# Binder replacements against a DUF861 domain-containing protein

The target is a DUF861 domain-containing protein from Hyphomicrobiales.

Target sequence: MVTGSDIRPHPGPYQGHDSKGTAYMPHPPVVQAALTAATLRPAPINPAWIIEGNPVARIASLSVSADGSAWTDLWECTAGSFHWHYEINETVQILEGGAIVTDRDGVVWDLKPGHVIRFLVGTKAHWRIPSYVRKVAFCSEPLPPSIFTLLRARNWLRRSAGRLMGRTVKT

Starting minibinder: MRYEYMSRRAYRELSRLMRRMERTGDWDKYRRRIKRVFRRAERRGDIARFRSSGNAANFFTFQRRGRTFLLYFDNGRLKVERLY

Here is the predicted structure of the unmutated complex.
């Protein structure tokens, strides 16, 4: 069975209201999506980055994390070539067709169905699609450096407090 | 979906910026301005994110009180779909 309408969030235990009395559901804890049932929407590529042809891209949103920091998309694109600048971390699994990706050092990645490749934030790449490509993408924002530092400090403090409490309990 | 999940002012501002972005082709400029709208929404407890890298997409998500919306520009209009 393949339909986009079969992708439905499950309500959480809480259904709250905003100030206007509108009911809403908490973010679903589990999301399932059938790739063959996904509804693709136009996702034009920045015209300033198109190099060859008229690549036509489409995307379907499959899931987004509750804090918005991670998401999963289905993406397809027709023949053409373009630059891609990664402002986020992106893992790609090729599902159909293929693409030739060249990084800034000139390393060529010939991507075919079943291949998985991960692009870290800050990566710049050239994409060439000879005829067609369909991929699933798992994307995440990098943790801001200041927040990362705070988390490391918290973890250090938790380890230190645990050692101190353990010693005081013995005494 | 209208304004009960996103302020009317924010929706109209995003619509205008997206329209200008597509008309002018100056994606870098208008994505920076859209990010300022995202930061204002975040100060109010909402979450707004572009869904892809900055050179390829005009899509973003908006999350408020546990609900998630996909926003994208199509046919001159900012469309909103509830994802969950």
């Amino acid at each position: 069975m393949v339909t986009g309408s079969d992708i439905r969030p499950h309500p959480g235990p809480y259904q709250g209201h905003d100030s206007k009395g509108t009911a809403y559901m908490p973010h679903p804890p589990v999301v399932q999506a059938a790739l063959t049932a996904a509804t693709l929407r136009p996702a034009p590529i920045n015209p300033a980055w198109i190099i060859e042809g008229n690549p036509v891209a489409r995307i379907a949103s499959l899931s987004v994390s509750a804090d918005g920091s991670a998401w999963t998309d289905l993406w397809e694109c027709t023949a053409g070539s373009f630059h891609w600048h990664y402002e986020i971390n992106e893992t790609v699994q090729i599902l159909e067709g293929g693409a030739i990706v060249t990084d800034r050092d000139g390393v060529v990645w010939d991507l075919k169905p079943g291949h998985v490749i991960r692009f870290l934030v800050g990566t710049k790449a050239h994409w060439r699609i000879p005829s067609y490509v369909r991929k699933v993408a798992f994307c995440s924002e990098p943790l801001p450096p200041s927040i990362f530092t705070l988390l490391r400090a918290r973890n250090w403090l938790r380890r230190s407090a645990g050692r101190l409490m353990g010693r005081t309990v013995k005494t | 979906m209208r304004y009960e999940y996103m302020s009317r002012r924010a929706y109209r501002e995003l619509s205008r910026l997206m329209r200008r972005m597509e008309r002018t082709g100056d994606w870098d400029k208008y994505r920076r301005r859209i990010k300022r709208v995202f930061r204002r929404a975040e100060r109010r407890g909402d979450i707004a994110r572009f869904r892809s890298s900055g050179n390829a997409a005009n899509f973003f998500t908006f999350q408020r009180r546990g609900r998630t919306f996909l926003l994208y520009f199509d046919n001159g209009r900012l469309k909103v779909e509830r994802l969950y």

All structures and binding outcomes here are computed, and none has been tested by experiment.

## Round 1: Phe59Tyr

Q: Binder loop residue Phe59 packs against target Arg41 and Ile59. What does adding a hydroxyl do?

A: The variant is predicted to bind more weakly. Tyr59 keeps Ile59 and hydrogen-bonds to target Asp73, but leaves Arg41 as the binder shifts. The new bond may not repay the lost packing.

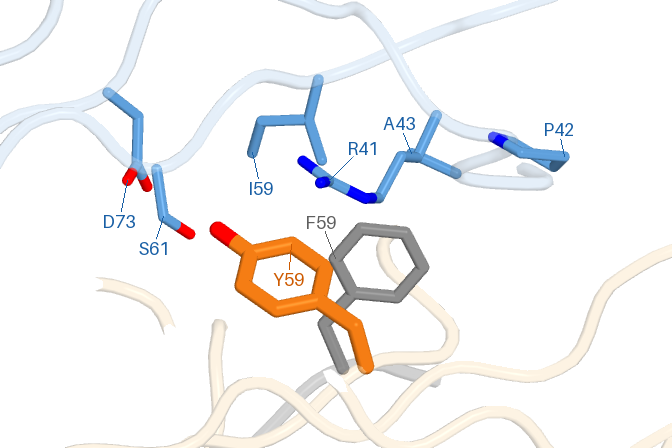
Phe59Tyr near target Arg41, Ile59 and Asp73, with the old side chain gray, the new one orange and target residues blue. In every panel, a dashed line is a polar contact in that particular model; a bond that most other predictions lack is treated as absent in the text.

## Round 2: Val37Ala

Q: Val37, in the binder's second helix, has no steady target contact. Does shortening it matter?

A: Predicted binding is worse. Ala37 also makes no steady contact, yet the pose moves and binder Arg49 loses its salt bridge to target Glu141. The effect is presumably indirect, perhaps through the binder's own packing.

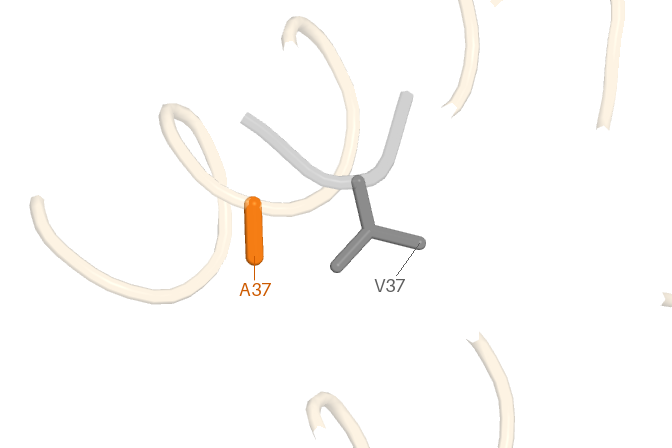
Val37Ala, with no target residue close enough to draw.

## Round 3: Arg31Gln, Ile47Leu, Arg67Asn

Q: In the binder, helical Arg31 forms a salt bridge with target Glu87, loop residue Ile47 rests on target Asp67, and strand residue Arg67 grazes target Ala23, Tyr24 and Met25. How do these three replacements fare?

A: The design is predicted to bind far worse, with no reliable placement on the target. Losing the salt bridge could contribute, but the effects cannot be separated.

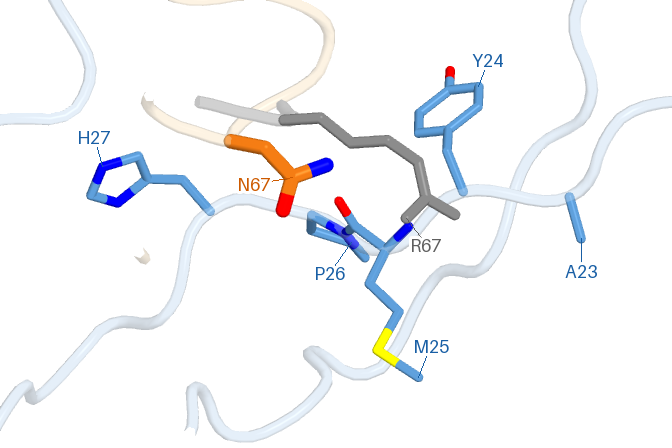
Arg67Asn overlaid on the earlier pose, beside target Ala23 to His27.

## Round 4: Leu70Val

Q: Leu70, on the binder's second strand, lies against target Ser61. What follows from a shorter side chain?

A: Binding is predicted to be weaker. Val70 touches target Arg41 instead, in a shifted pose. Leucine's extra reach probably fills the space beside Ser61 better.

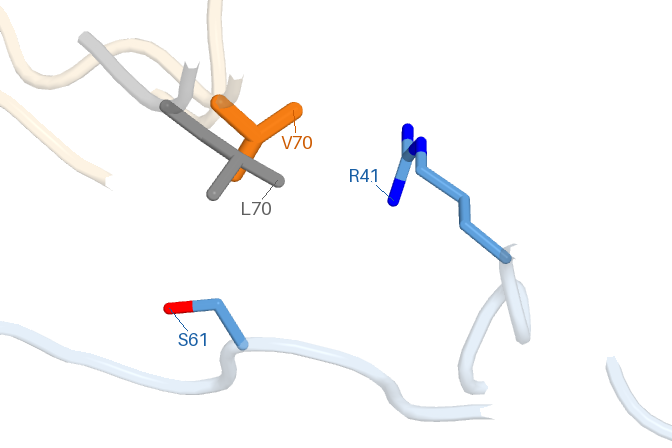
Leu70Val with target Arg41 and Ser61.

## Round 5: Phe59Met, Arg65Ala, Glu81Gln

Q: Binder Phe59 contacts target Arg41 and Ile59, loop residue Arg65 leans on target Tyr24, and strand residue Glu81 forms a salt bridge with Arg41. What if all three change?

A: The model predicts much weaker binding. Met59 keeps only Ile59, Ala65 hardly reaches Tyr24, and Gln81 offers Arg41 a hydrogen bond without an opposing charge. A looser hold on Arg41 is a plausible cause, though no replacement is isolated.

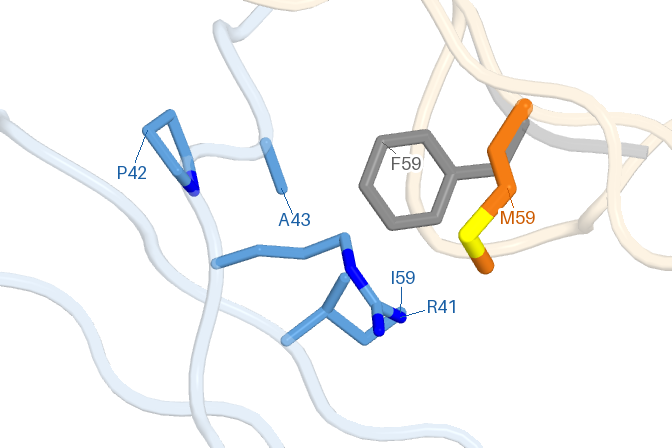
Phe59Met with target Arg41, Pro42, Ala43 and Ile59.

## Round 6: Arg51Glu

Q: Binder loop residue Arg51 packs and hydrogen-bonds with target Ser61 and Trp71, and forms a salt bridge with target Asp73. What does reversing its charge do?

A: The variant is predicted to bind far more weakly, and no dependable pose emerges. Glutamate is probably repelled by this acidic region, which includes target Asp67, Asp73 and Glu141.

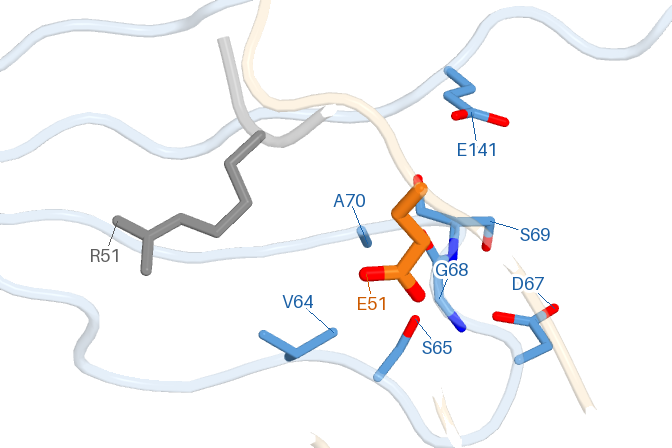
Arg51Glu overlaid on the earlier pose, near target Val64, Asp67 and Glu141.

## Round 7: Phe59Trp

Q: How does a larger ring fare where binder Phe59 meets target Arg41 and Ile59?

A: It is predicted to bind much worse. Trp59 keeps both partners, adds target Ala60 and Ser61, and hydrogen-bonds to the backbone of target Pro42. However, the binder moves and its Arg49 loses target Glu141. The ring's bulk may disturb the wider fit despite the added contacts.

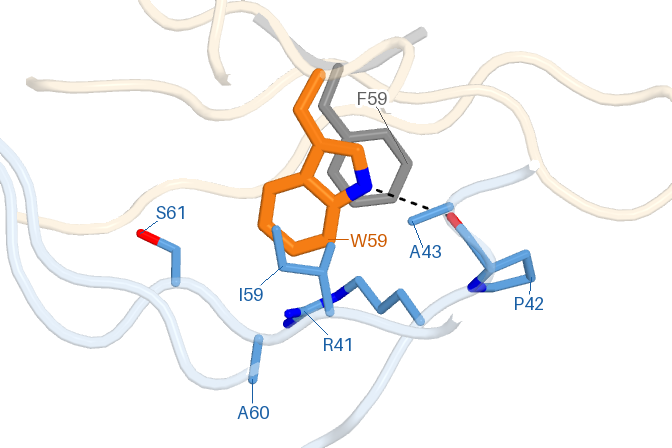
Phe59Trp among target Arg41 to Ala43 and Ile59 to Ser61.

## Round 8: Trp27Phe, Arg49Asn, Ala57Pro

Q: Binder Trp27, in the second helix, covers target Pro44, Asn46 and Pro47. In the binder's loop, Arg49 pairs with target Glu141 and Ala57 brushes target Pro44. What do these replacements do together?

A: The variant is predicted to bind more tightly and becomes the working design. Phe27 keeps the same partners. Asn49 hydrogen-bonds to the backbone of target Ala66 and packs on target Asp67 and Gly68, while binder Arg51 takes over the Glu141 salt bridge. Pro57 makes only light contact but may stiffen the loop. The credit belongs to the set.

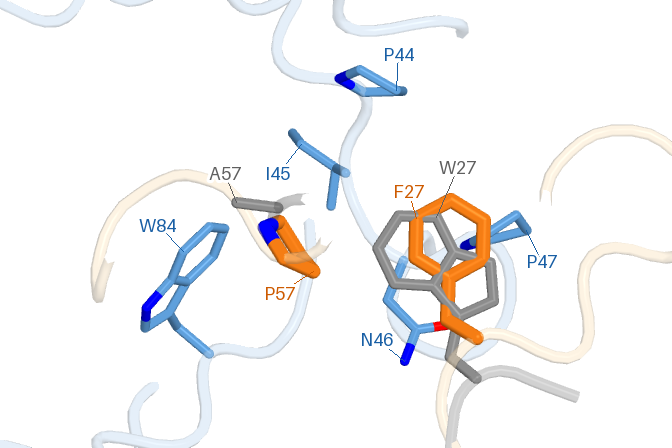
Trp27Phe and Ala57Pro near target Pro44 to Pro47 and Trp84.

## Round 9: Glu22Lys, Arg31Glu, Leu78Ser

Q: Binder Glu22, in the first helix, skims target Pro44, Arg31 pairs with target Glu87, and strand residue Leu78 has no steady target contact. What comes of two charge reversals and a serine?

A: Predicted binding is far worse than for the working design, and the pose is uncertain. Glu31 could repel Glu87, or Ser78 could weaken the fold; this round cannot tell.

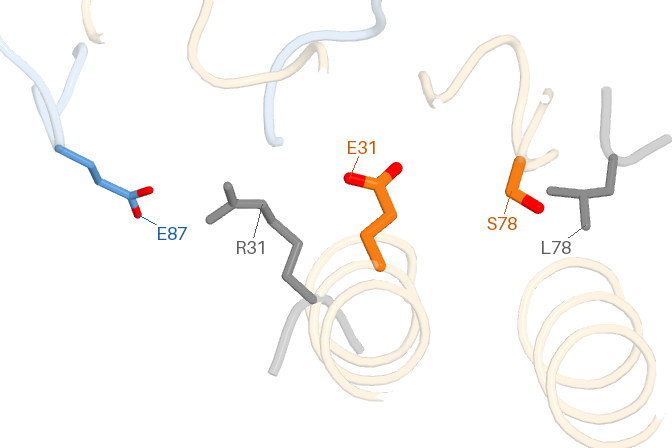
Arg31Glu and Leu78Ser overlaid on the earlier pose, with target Glu87.

## Round 10: Phe59Tyr

Q: In the working design, binder Phe59 touches target Arg41, Ile59 and Ser61. What does tyrosine do in this setting?

A: This time it is predicted to bind better, and it is carried forward. Tyr59 retains Arg41 and Ile59, adds target Ala43 and hydrogen-bonds to Ser61. Binder Gly54 and Asn55 gain backbone hydrogen bonds to target Asn46, although Arg31 loses its salt bridge. Unlike in round 1, the hydroxyl finds a partner while the ring stays on Arg41, presumably because round 8 repositioned the loop.

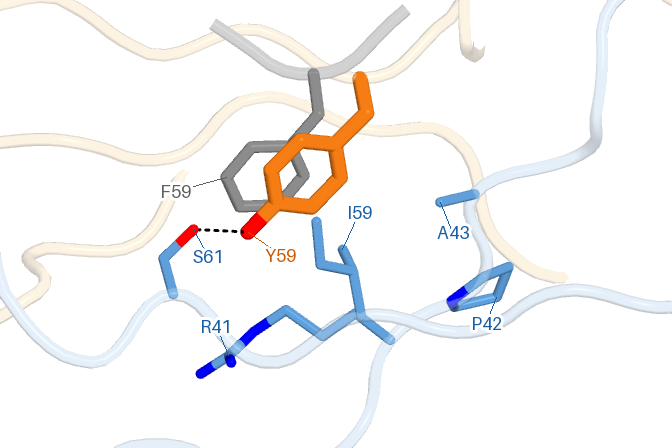
Phe59Tyr with target Arg41, Ala43, Ile59 and Ser61.

## Round 11: Arg31Pro, Tyr72Leu, Glu81Ser

Q: Binder Arg31 now only grazes target Glu87. On the binder's strands, Tyr72 packs against target Arg41 and Pro42, and Glu81 pairs with Arg41. How does this trio of replacements fare?

A: Much weaker binding is predicted, without a trustworthy pose. Arg41 stands to lose both a ring and a countercharge, and proline may break the helix. Any of these could be responsible.

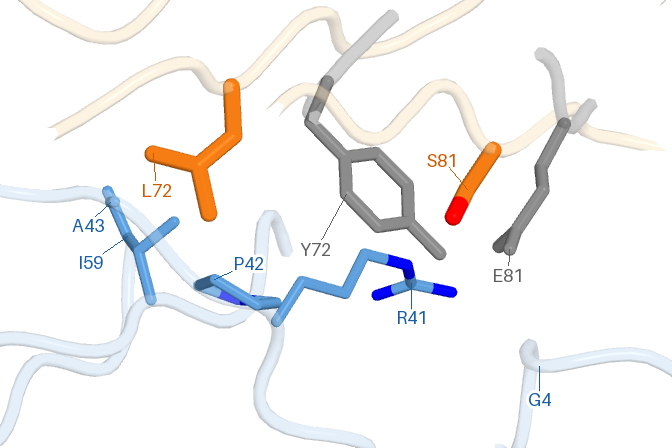
Glu81Ser and Tyr72Leu overlaid on the earlier pose, near target Arg41 and Pro42.

## Round 12: Gly66Phe

Q: Binder loop residue Gly66 makes slight contact with target Met25, Pro26 and His27. What does a ring do here?

A: The variant is predicted to bind about as well, and the working design stays. Phe66 packs on Pro26 and His27 and makes a backbone hydrogen bond with His27. These contacts do not explain the lack of change.

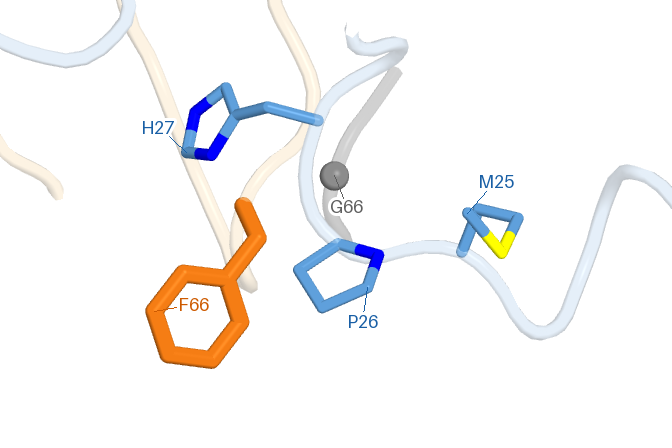
Gly66Phe beside target Met25, Pro26 and His27.

## Round 13: Tyr59Thr

Q: Binder Tyr59 packs on target Arg41, Ala43 and Ile59 and hydrogen-bonds to target Ser61. What happens with a smaller hydroxyl-bearing residue?

A: The design is predicted to bind worse. Thr59 makes only a hydrogen bond to Arg41, and the loop's backbone bonds to target Asn46 disappear. The ring's packing seems to help hold the loop in place.

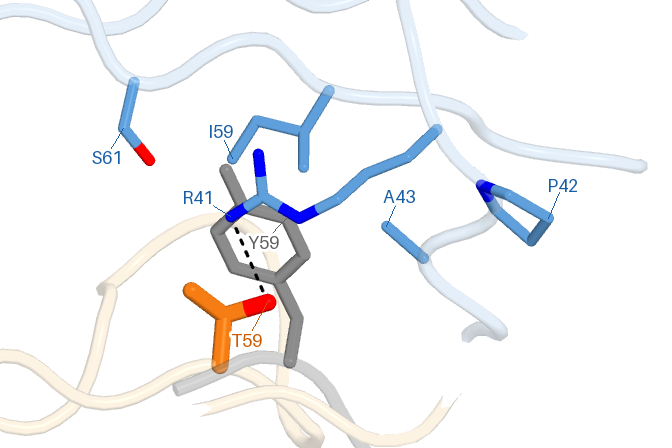
Tyr59Thr with target Arg41, Ala43, Ile59 and Ser61.

## Round 14: Arg51Leu, Asn55Phe, Arg82Lys

Q: Binder Arg51 lies on target Trp71, and strand residue Arg82 has no steady contact. Loop residue Asn55 packs on target Trp49, Trp84 and His85, hydrogen-bonding to the backbones of target Asn46 and His85. What do these replacements yield?

A: The prediction is far weaker binding, with no credible pose. Phenylalanine cannot make asparagine's side-chain hydrogen bond, and leucine removes a positive charge near acidic target residues, but their individual shares are unknown.

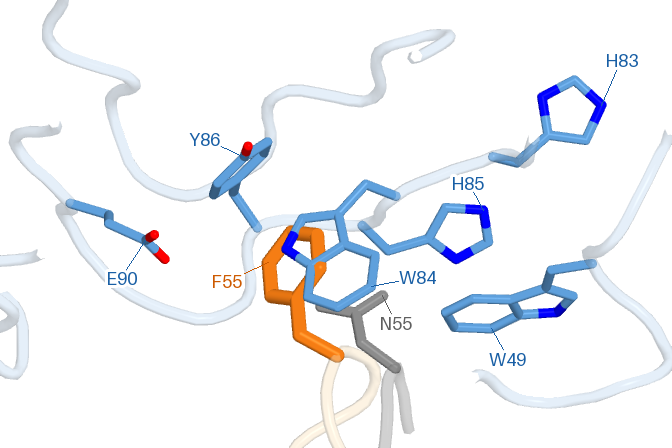
Asn55Phe overlaid on the earlier pose, near target Trp49, Trp84 and His85.

## Round 15: Tyr59Ile, Gln63Glu, Asp74Ser

Q: Binder Tyr59 contacts target Arg41, Ala43, Ile59 and Ser61. On the binder's strands, Gln63 hydrogen-bonds to the backbone of target Ser65, and Asp74 touches target Pro42. What if all three are replaced?

A: The variant is predicted to bind much worse and cannot be placed reliably. Isoleucine lacks the ring and hydroxyl, and glutamate cannot donate hydrogen bonds as glutamine does, though neither effect is tested alone.

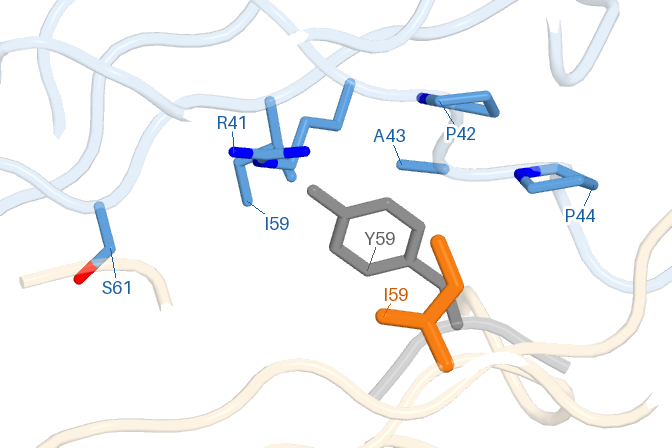
Tyr59Ile near target Arg41 to Pro44, Ile59 and Ser61.

## Round 16: Asn55His

Q: Binder Asn55 sits against target Trp49, Trp84 and His85, bonded to the backbones of target Asn46 and His85. What does a polar ring do there?

A: Binding is predicted to be far weaker. His55 settles elsewhere, packing on target Ile59 and Trp75 and hydrogen-bonding to target Asp73, Glu90 and Lys135. Binder Gly54 also loses its bond to Asn46. The original niche probably suits a compact amide better than a ring.

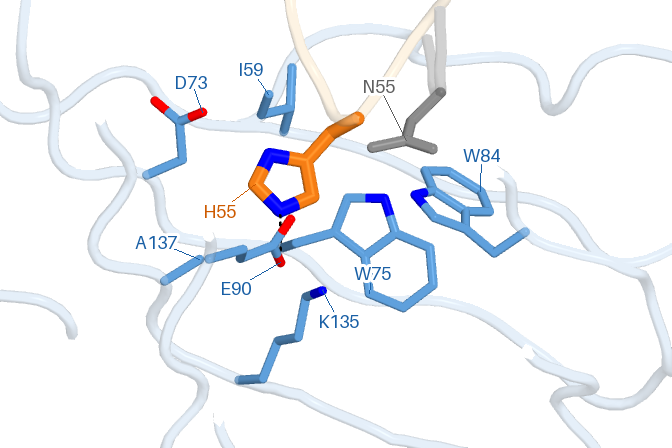
Asn55His, with the old binder overlaid on the new pose, near target Asp73, Trp75, Glu90 and Lys135.

## The final design

The best design comes from round 10 and carries Trp27Phe, Arg49Asn, Ala57Pro and Phe59Tyr. It is predicted to bind far more tightly than the starting design, with a confidently modelled interface.

Final sequence: MRYEYMSRRAYRELSRLMRRMERTGDFDKYRRRIKRVFRRAERRGDIANFRSSGNAPNYFTFQRRGRTFLLYFDNGRLKVERLY

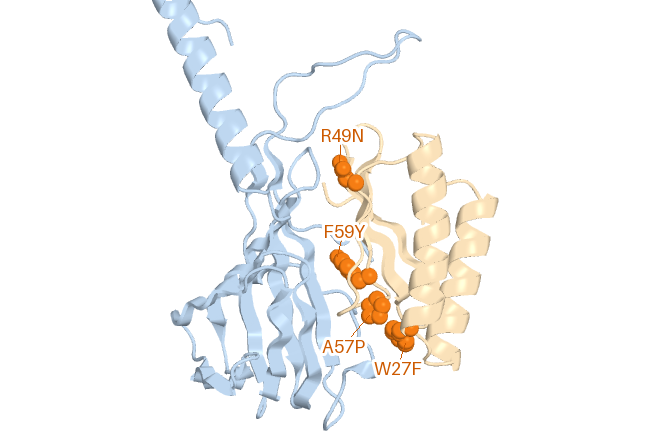
The final complex, with the target pale blue, the binder pale orange and side chains differing from the start as orange spheres.

## What this target wants

The predictions favor a binder loop anchored by Asn55, a small amide beside target Trp84 and His85, and by a medium-sized aromatic residue at 59. Tyrosine is preferred there in the setting of Phe27, Asn49 and Pro57, where it reaches target Ser61 while staying on target Arg41.

They also favor leucine's reach at binder position 70 and arginine over glutamate at 51. Binder Tyr72 and Glu81 flank Arg41, and Gln63 bonds to the target backbone, though these three change only in combinations. Binder Tyr84 packs on target Pro28 and Val31 but is never varied.

The predictions argue against a ring at binder position 55, tryptophan or threonine at 59, a negative charge at 51, and trimming Val37 or Leu70. Extra contacts alone, as with Phe66, need not improve predicted binding.